# Editing a minibinder against a Flavobacteriales Xre antitoxin

The target is an Xre domain protein from Flavobacteriales, the antitoxin component of a toxin-antitoxin system.

Target sequence: MKVSKIIIEKILNDNEFSIELAKRLGNQQQSVLGLARRNSRNLTLWEAVMFYKEKGFTEEQIFEKNTNTILQEDPNQLKFEFTEELQ

Starting binder: SNRAAERLYKLLVEAAERGEITEELIESLLTDEMVEQFEDADELGNTLDAAANSVDPAASEIIFGAVDKIIENFRRRRQ

Predicted structure:
């Protein structure tokens, strides 16, 4: 599961947002920008998702929509990564 | 989680402790054998970030400065 382009662009283009996200994750801003540039699975960690929600993003805005359709055709992967799935 | 990530992390931290971190050293650690053991660019990038977060500021800046080039080269090598 990956975050949407909305979240990626927010991280890359909003300096305060990426700095605050980095503080929430215990990382440096450079790490968080790197996560965004490679669209890391770590952007879907619970602490990151909580941060996006605190900033006013809904789950529909946070997660890439087409990923859910693909994952529904492979249910075995979903059971191993439950902590990354938000319903 | 995998042996390659743990090996690379330890090598980078140990090099930083000896004051030996340079872009050239980092590239020399990324042999074809090492690169093939990483699952994808995300795992490699996360390993480099973790090492950079764990070392002194001078070594950290060198590692962070190299990350984008390293990821691009990884993708090219792993087409």

Every structure and verdict on binding here is a computed prediction about the interface, and none has been checked by experiment.

## Mutant 1: Asp42→Asn

Asp42→Asn makes the binder less likely to bind than the starting design, by the model. The aspartate, on binder helix 4, forms salt bridges with target Arg38 and Arg41 and hydrogen bonds to Ser40 and the Arg41 backbone. Asparagine has nearly the same shape, yet the mutant cannot be placed reliably, which suggests that the charge matters.

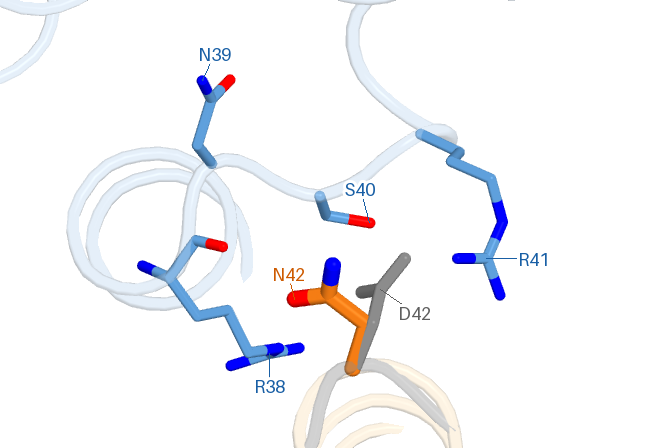
Binder Asp42→Asn is laid onto the earlier pose, with the old side chain gray, the new one orange, and target Arg38, Asn39, Ser40 and Arg41 blue. These views use one predicted model apiece and draw its polar contacts as dashes; some don't hold up in repeat predictions, and the text doesn't count them.

## Mutant 2: Gly45→Asp

With Gly45→Asp, the model finds binding far more likely, and this mutant becomes the current lead. Glycine, on helix 4, offers target Arg38 only a backbone hydrogen bond. Aspartate lies against that arginine and forms a salt bridge, probably the main gain. Nearby, binder Asp42 and Asn46 give up their bonds to Arg38, while binder Asp49 gains a hydrogen bond to target Ser31.

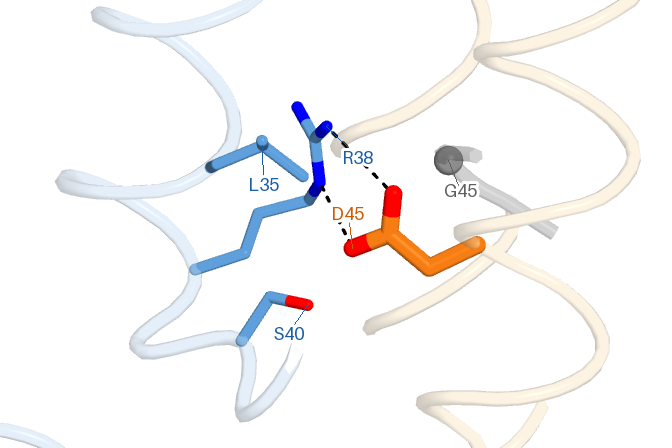
Binder Gly45→Asp is shown with target Leu35, Arg38 and Ser40.

## Mutant 3: Glu61→Arg + Phe64→Tyr

Glu61→Arg + Phe64→Tyr, both on helix 5, leave the design far less likely to bind than the current lead, by the model. Binder Glu61 has no steady partner, and arginine only grazes target Gln30. Binder Phe64 rests on target Gln28, Gln30 and Ser31, whereas tyrosine keeps just the last two. This pair alone cannot tell us how the blame divides.

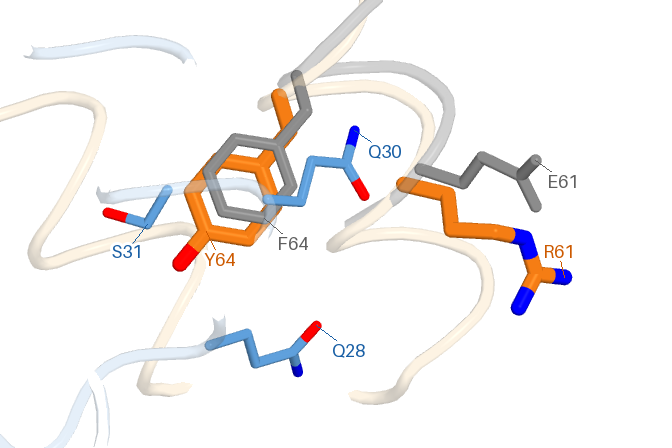
Binder Glu61→Arg + Phe64→Tyr appear beside target Gln28, Gln30 and Ser31.

## Mutant 4: Asn46→Leu + Asp68→Gln

Combining Asn46→Leu + Asp68→Gln makes predicted binding much less likely. In the current lead, Asn46 sits against target Asn42, and Asp68, on helix 5, forms salt bridges with target Arg37 and Arg38. The mutant has no dependable pose. Removing that charge is a plausible cause, though the two edits are not separated.

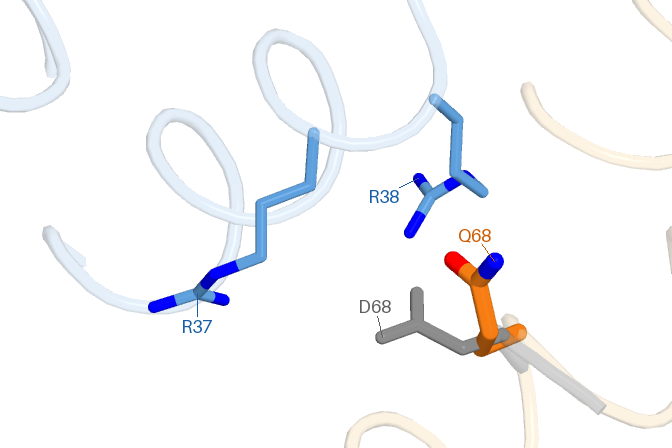
Binder Asp68→Gln is drawn with target Arg37 and Arg38.

## Mutant 5: Asn46→Trp

The Asn46→Trp mutant is less likely to bind, according to the model. Tryptophan keeps the contact with target Asn42 and reaches target Leu45, while binder Asp45 stops packing against target Arg38. With one contact gained and one lost, the structure does not clearly explain the decline.

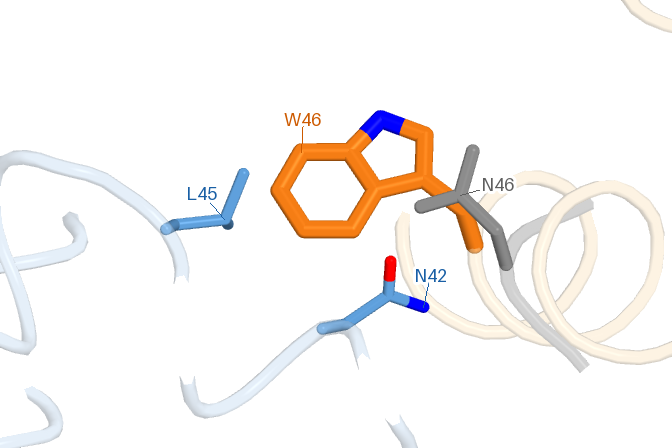
Binder Asn46→Trp appears with target Asn42 and Leu45.

## Mutant 6: Asp49→Met

Asp49→Met sharply lowers the modelled likelihood of binding. This helix 4 aspartate hydrogen bonds to target Ser31, and with methionine the binder finds no convincing placement. The current lead may depend on that polar anchor, which a thioether would replace poorly.

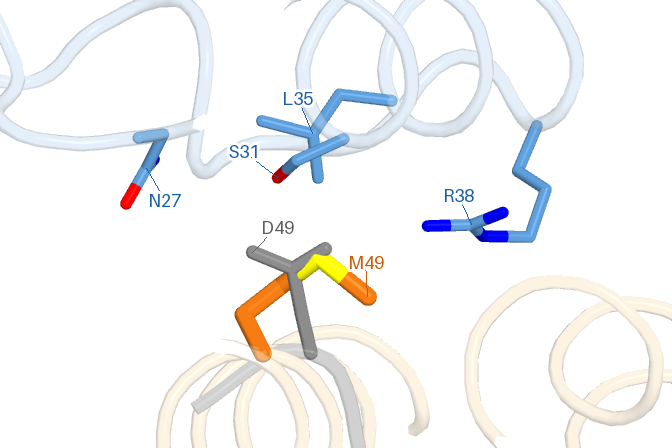
Binder Asp49→Met is shown among target Asn27, Ser31, Leu35 and Arg38.

## Mutant 7: Arg75→Thr

After Arg75→Thr, the model rates the design far less likely to bind. Binder Arg75, on helix 5, lies near the like charge of target Lys2, but also hydrogen bonds to the backbone of target Arg38. Threonine yields no trustworthy pose. It is presumably too short to make that bond, a loss that seems to outweigh any relief from repulsion.

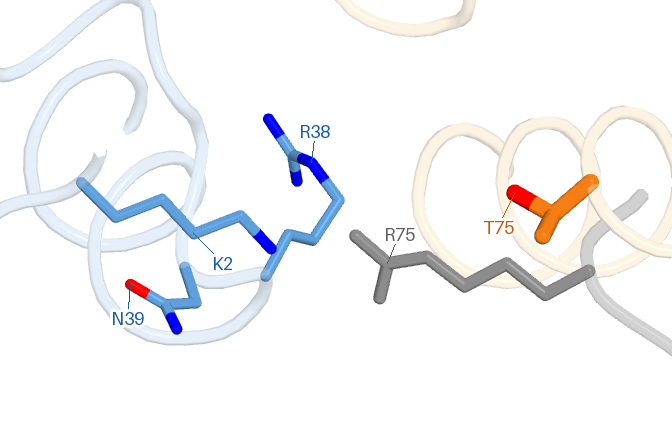
Binder Arg75→Thr is drawn beside target Lys2, Arg38 and Asn39.

## Mutant 8: Asn46→Asp

Asn46→Asp gives a design that is far less likely to bind, by the model. The neutral amide rests against target Asn42, and with a carboxylate the pose becomes uncertain. One possible reason is crowding of negative charge, since binder Asp42, Asp45 and Asp49 already line this side of helix 4.

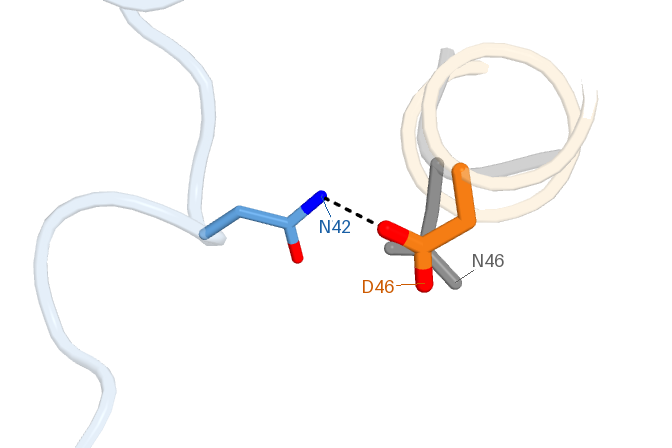
Binder Asn46→Asp is shown with target Asn42.

## Mutant 9: Phe64→Tyr

On its own, Phe64→Tyr makes binding less likely in the model. The ring again keeps target Gln30 and Ser31 but loses Gln28, and binder Asp45, Asn46 and Asn53 each lose a packing contact. The added hydroxyl may shift how the binder sits. The decline is smaller than in mutant 3, suggesting that Glu61→Arg adds its own cost there.

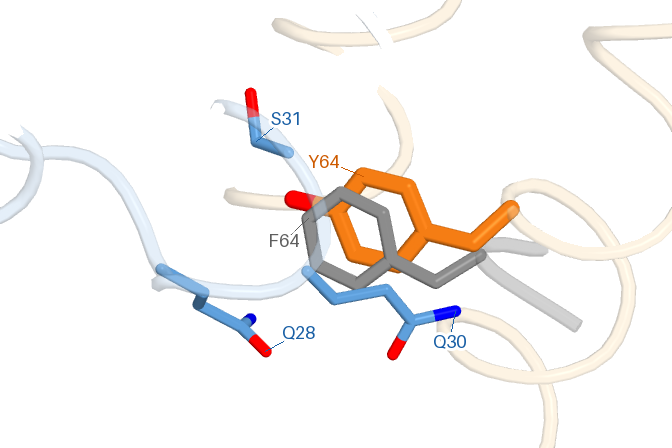
Binder Phe64→Tyr appears with target Gln28, Gln30 and Ser31.

## Mutant 10: Asp49→Gln

The model judges Asp49→Gln much less likely to bind than the current lead. Glutamine could in principle preserve the hydrogen bond to target Ser31, but no reliable complex emerges. Polarity alone is apparently not enough, and in this setting the aspartate's shorter reach or charge may matter.

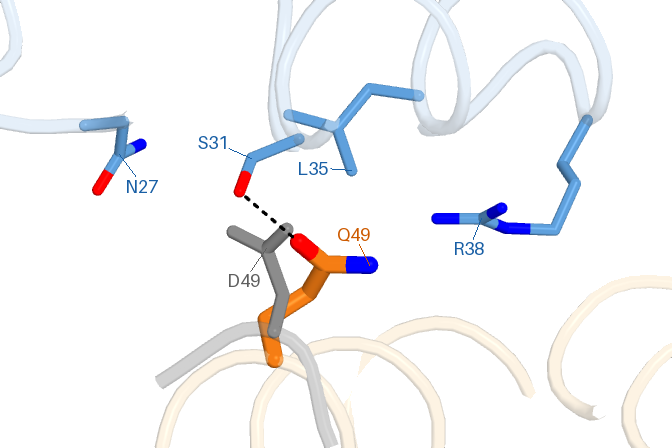
Binder Asp49→Gln is drawn among target Asn27, Ser31, Leu35 and Arg38.

## Mutant 11: Asn53→Leu

With Asn53→Leu, predicted binding becomes far less likely. Binder Asn53, on helix 4, touches target Asn27 and hydrogen bonds to Ser31 and the Gln28 backbone. Leucine is similar in size but its side chain can make neither bond, which probably explains why the model cannot settle on a pose.

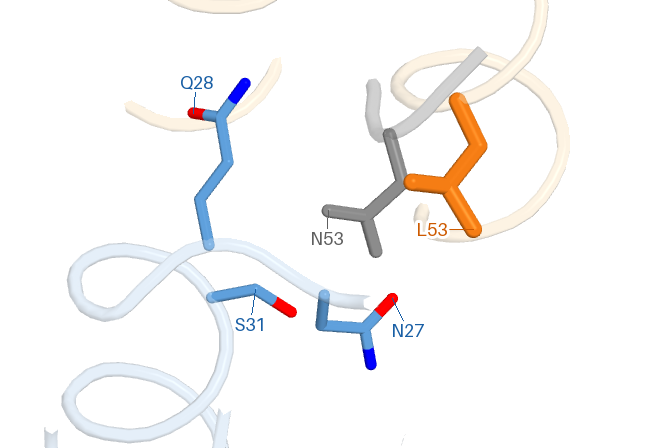
Binder Asn53→Leu is shown beside target Asn27, Gln28 and Ser31.

## Mutant 12: Thr22→Asp + Asn53→Gln

Thr22→Asp + Asn53→Gln make the design more likely to bind, by the model, and both edits pass into the current lead. Binder Gln53 keeps the hydrogen bond to the backbone of target Gln28 and now lies against Asn27, Gln28 and Ser31. Binder Asp49 also gains packing against target Ser31. Position 22, in a binder loop, has no steady target contact before or after. The longer amide is thus the likelier contributor, but neither edit is tested alone.

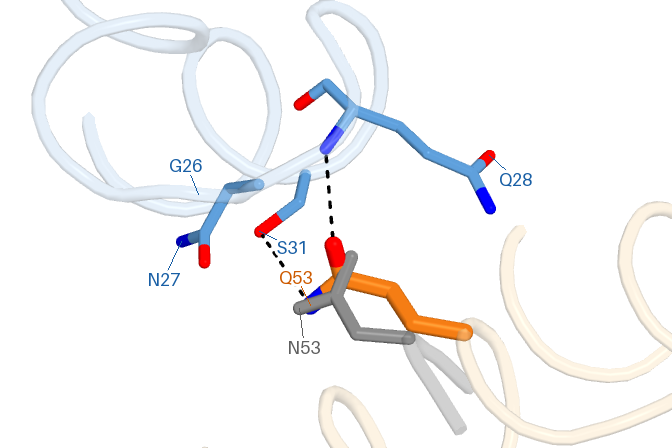
Binder Asn53→Gln appears with target Gly26, Asn27, Gln28 and Ser31.

## Mutant 13: Gln53→Arg

Gln53→Arg brings a steep fall in the predicted likelihood of binding. Glutamine's fit against target Asn27, Gln28 and Ser31 gives way to an uncertain pose. Arginine may be too long for this patch, and its side chain cannot accept hydrogen bonds as an amide can.

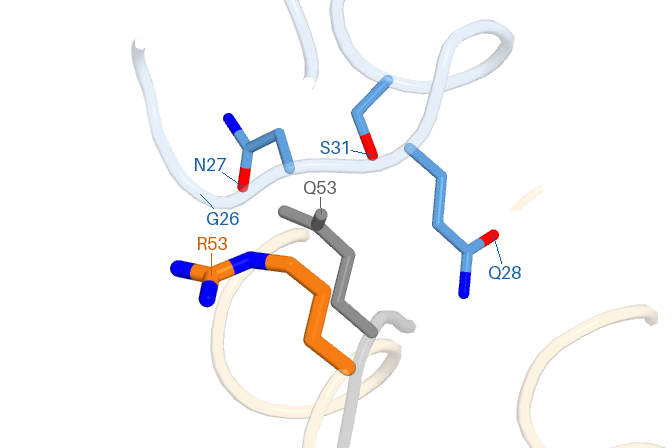
Binder Gln53→Arg is drawn with target Gly26, Asn27, Gln28 and Ser31.

## Mutant 14: Asn46→Trp

Tried on the current lead, Asn46→Trp is more likely to bind, by the model, and is kept. Binder Asn46 by now only brushes target Asn42, whereas tryptophan spreads across target Asn27, Asn42 and Leu45. Binder Asp42 gains a backbone hydrogen bond to target Asn42, and binder Asp49 a salt bridge to target Arg38.

Binder Asp45 loses its packing against Arg38 just as in mutant 5, so that loss cannot explain the opposite outcomes. The two backgrounds differ only by Thr22→Asp + Asn53→Gln, and perhaps Gln53 seats the helix so that the indole can reach Asn27.

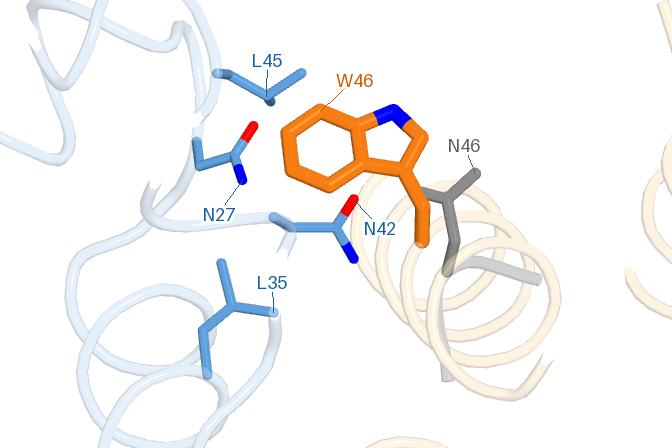
Binder Asn46→Trp is shown among target Asn27, Leu35, Asn42 and Leu45.

## Mutant 15: Asp49→Met

In this background, Asp49→Met raises the modelled likelihood of binding and joins the current lead. Methionine gives up the salt bridge to target Arg38, keeps contact with Ser31 and adds hydrophobic packing against Leu35. Binder Gln53 gains hydrogen bonds to target Asn27 and Ser31. The reversal from mutant 6 may arise because Gln53 now satisfies the serine while binder Trp46 provides a nonpolar neighbour.

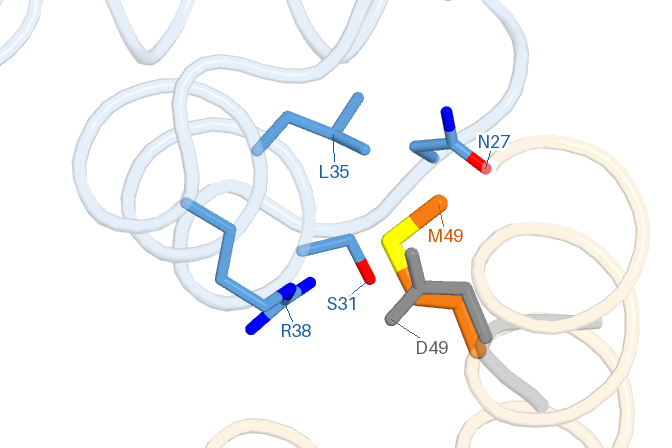
Binder Asp49→Met appears beside target Asn27, Ser31, Leu35 and Arg38.

## Mutant 16: Asp45→Gln

Asp45→Gln leaves the design far less likely to bind, in the model's view. The neutral side chain cannot keep the salt bridge to target Arg38, and the binder is no longer placed with confidence. Together with mutant 2, this points to a need for negative charge here.

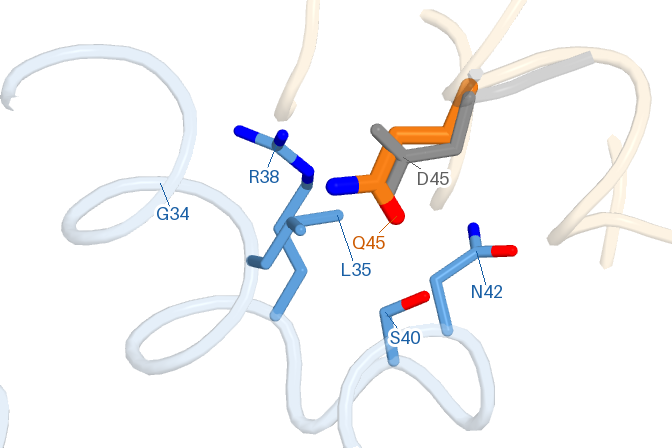
Binder Asp45→Gln is laid onto the earlier pose, with target Gly34, Leu35, Arg38, Ser40 and Asn42.

## Mutant 17: Asp68→Glu

For Asp68→Glu, the model finds binding much less likely. Aspartate pairs with both target Arg37 and Arg38, while glutamate scarcely meets Arg38, and binder Ile71 loses its contact with that arginine too. The charge is unchanged, so the extra methylene probably spoils the geometry.

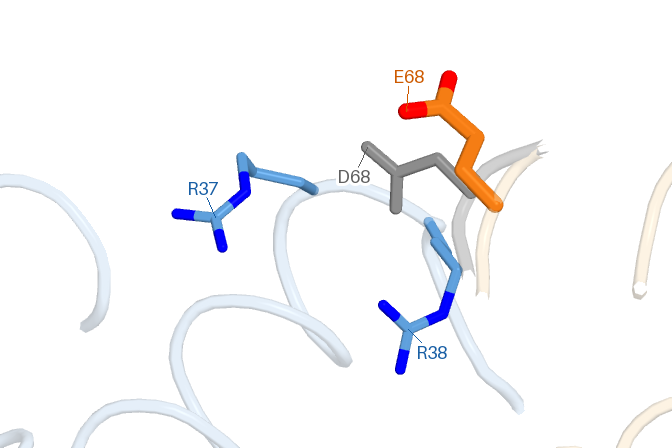
Binder Asp68→Glu is drawn with target Arg37 and Arg38.

## What this target wants from a binder

The best design is mutant 15, carrying Thr22→Asp + Gly45→Asp + Asn46→Trp + Asp49→Met + Asn53→Gln. Its interface is predicted with confidence, and by the model it is far more likely to bind than the starting design.

Final binder: SNRAAERLYKLLVEAAERGEIDEELIESLLTDEMVEQFEDADELDWTLMAAAQSVDPAASEIIFGAVDKIIENFRRRRQ

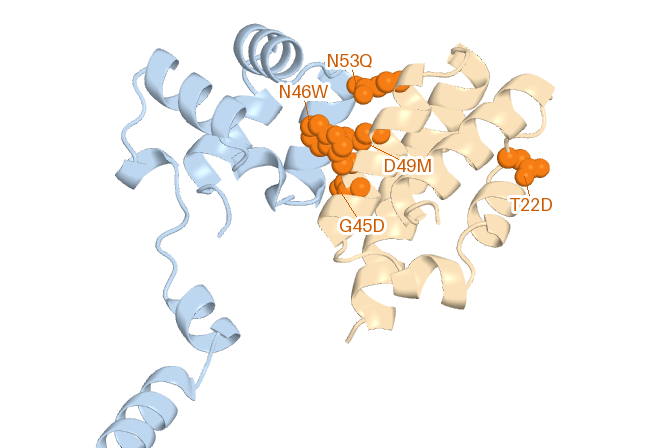
The whole final complex has the target in pale blue and the binder in pale orange, with side chains that differ from the start as orange spheres.

The predictions favor short acidic side chains facing the target's arginines: binder Asp45 at Arg38, Asp68 at Arg37 and Arg38, and Asp42 beside Ser40 and Arg41. Target Arg38 is the hub, since binder Val67 and Ile71 also rest against it and binder Arg75 bonds to its backbone.

Beside this charged patch, they favor an amide at binder position 53, glutamine in the best design, for target Asn27, Gln28 and Ser31, and phenylalanine at 64 over target Gln30 and Ser31. Larger nonpolar side chains extend the interface, with binder Trp46 reaching target Leu45 and binder Met49 reaching target Leu35. Both depend on context: Trp46 is favored only after the paired edit that brings Gln53, and Met49 in the design that also has Trp46.

The predictions argue against neutralizing binder Asp42 or Asp45, lengthening Asp68, shortening Arg75, or placing aspartate at 46, glutamine at 49, leucine or arginine at 53, or tyrosine at 64. Each verdict belongs to the background tested, so a rejected edit can deserve another look once its neighbours change.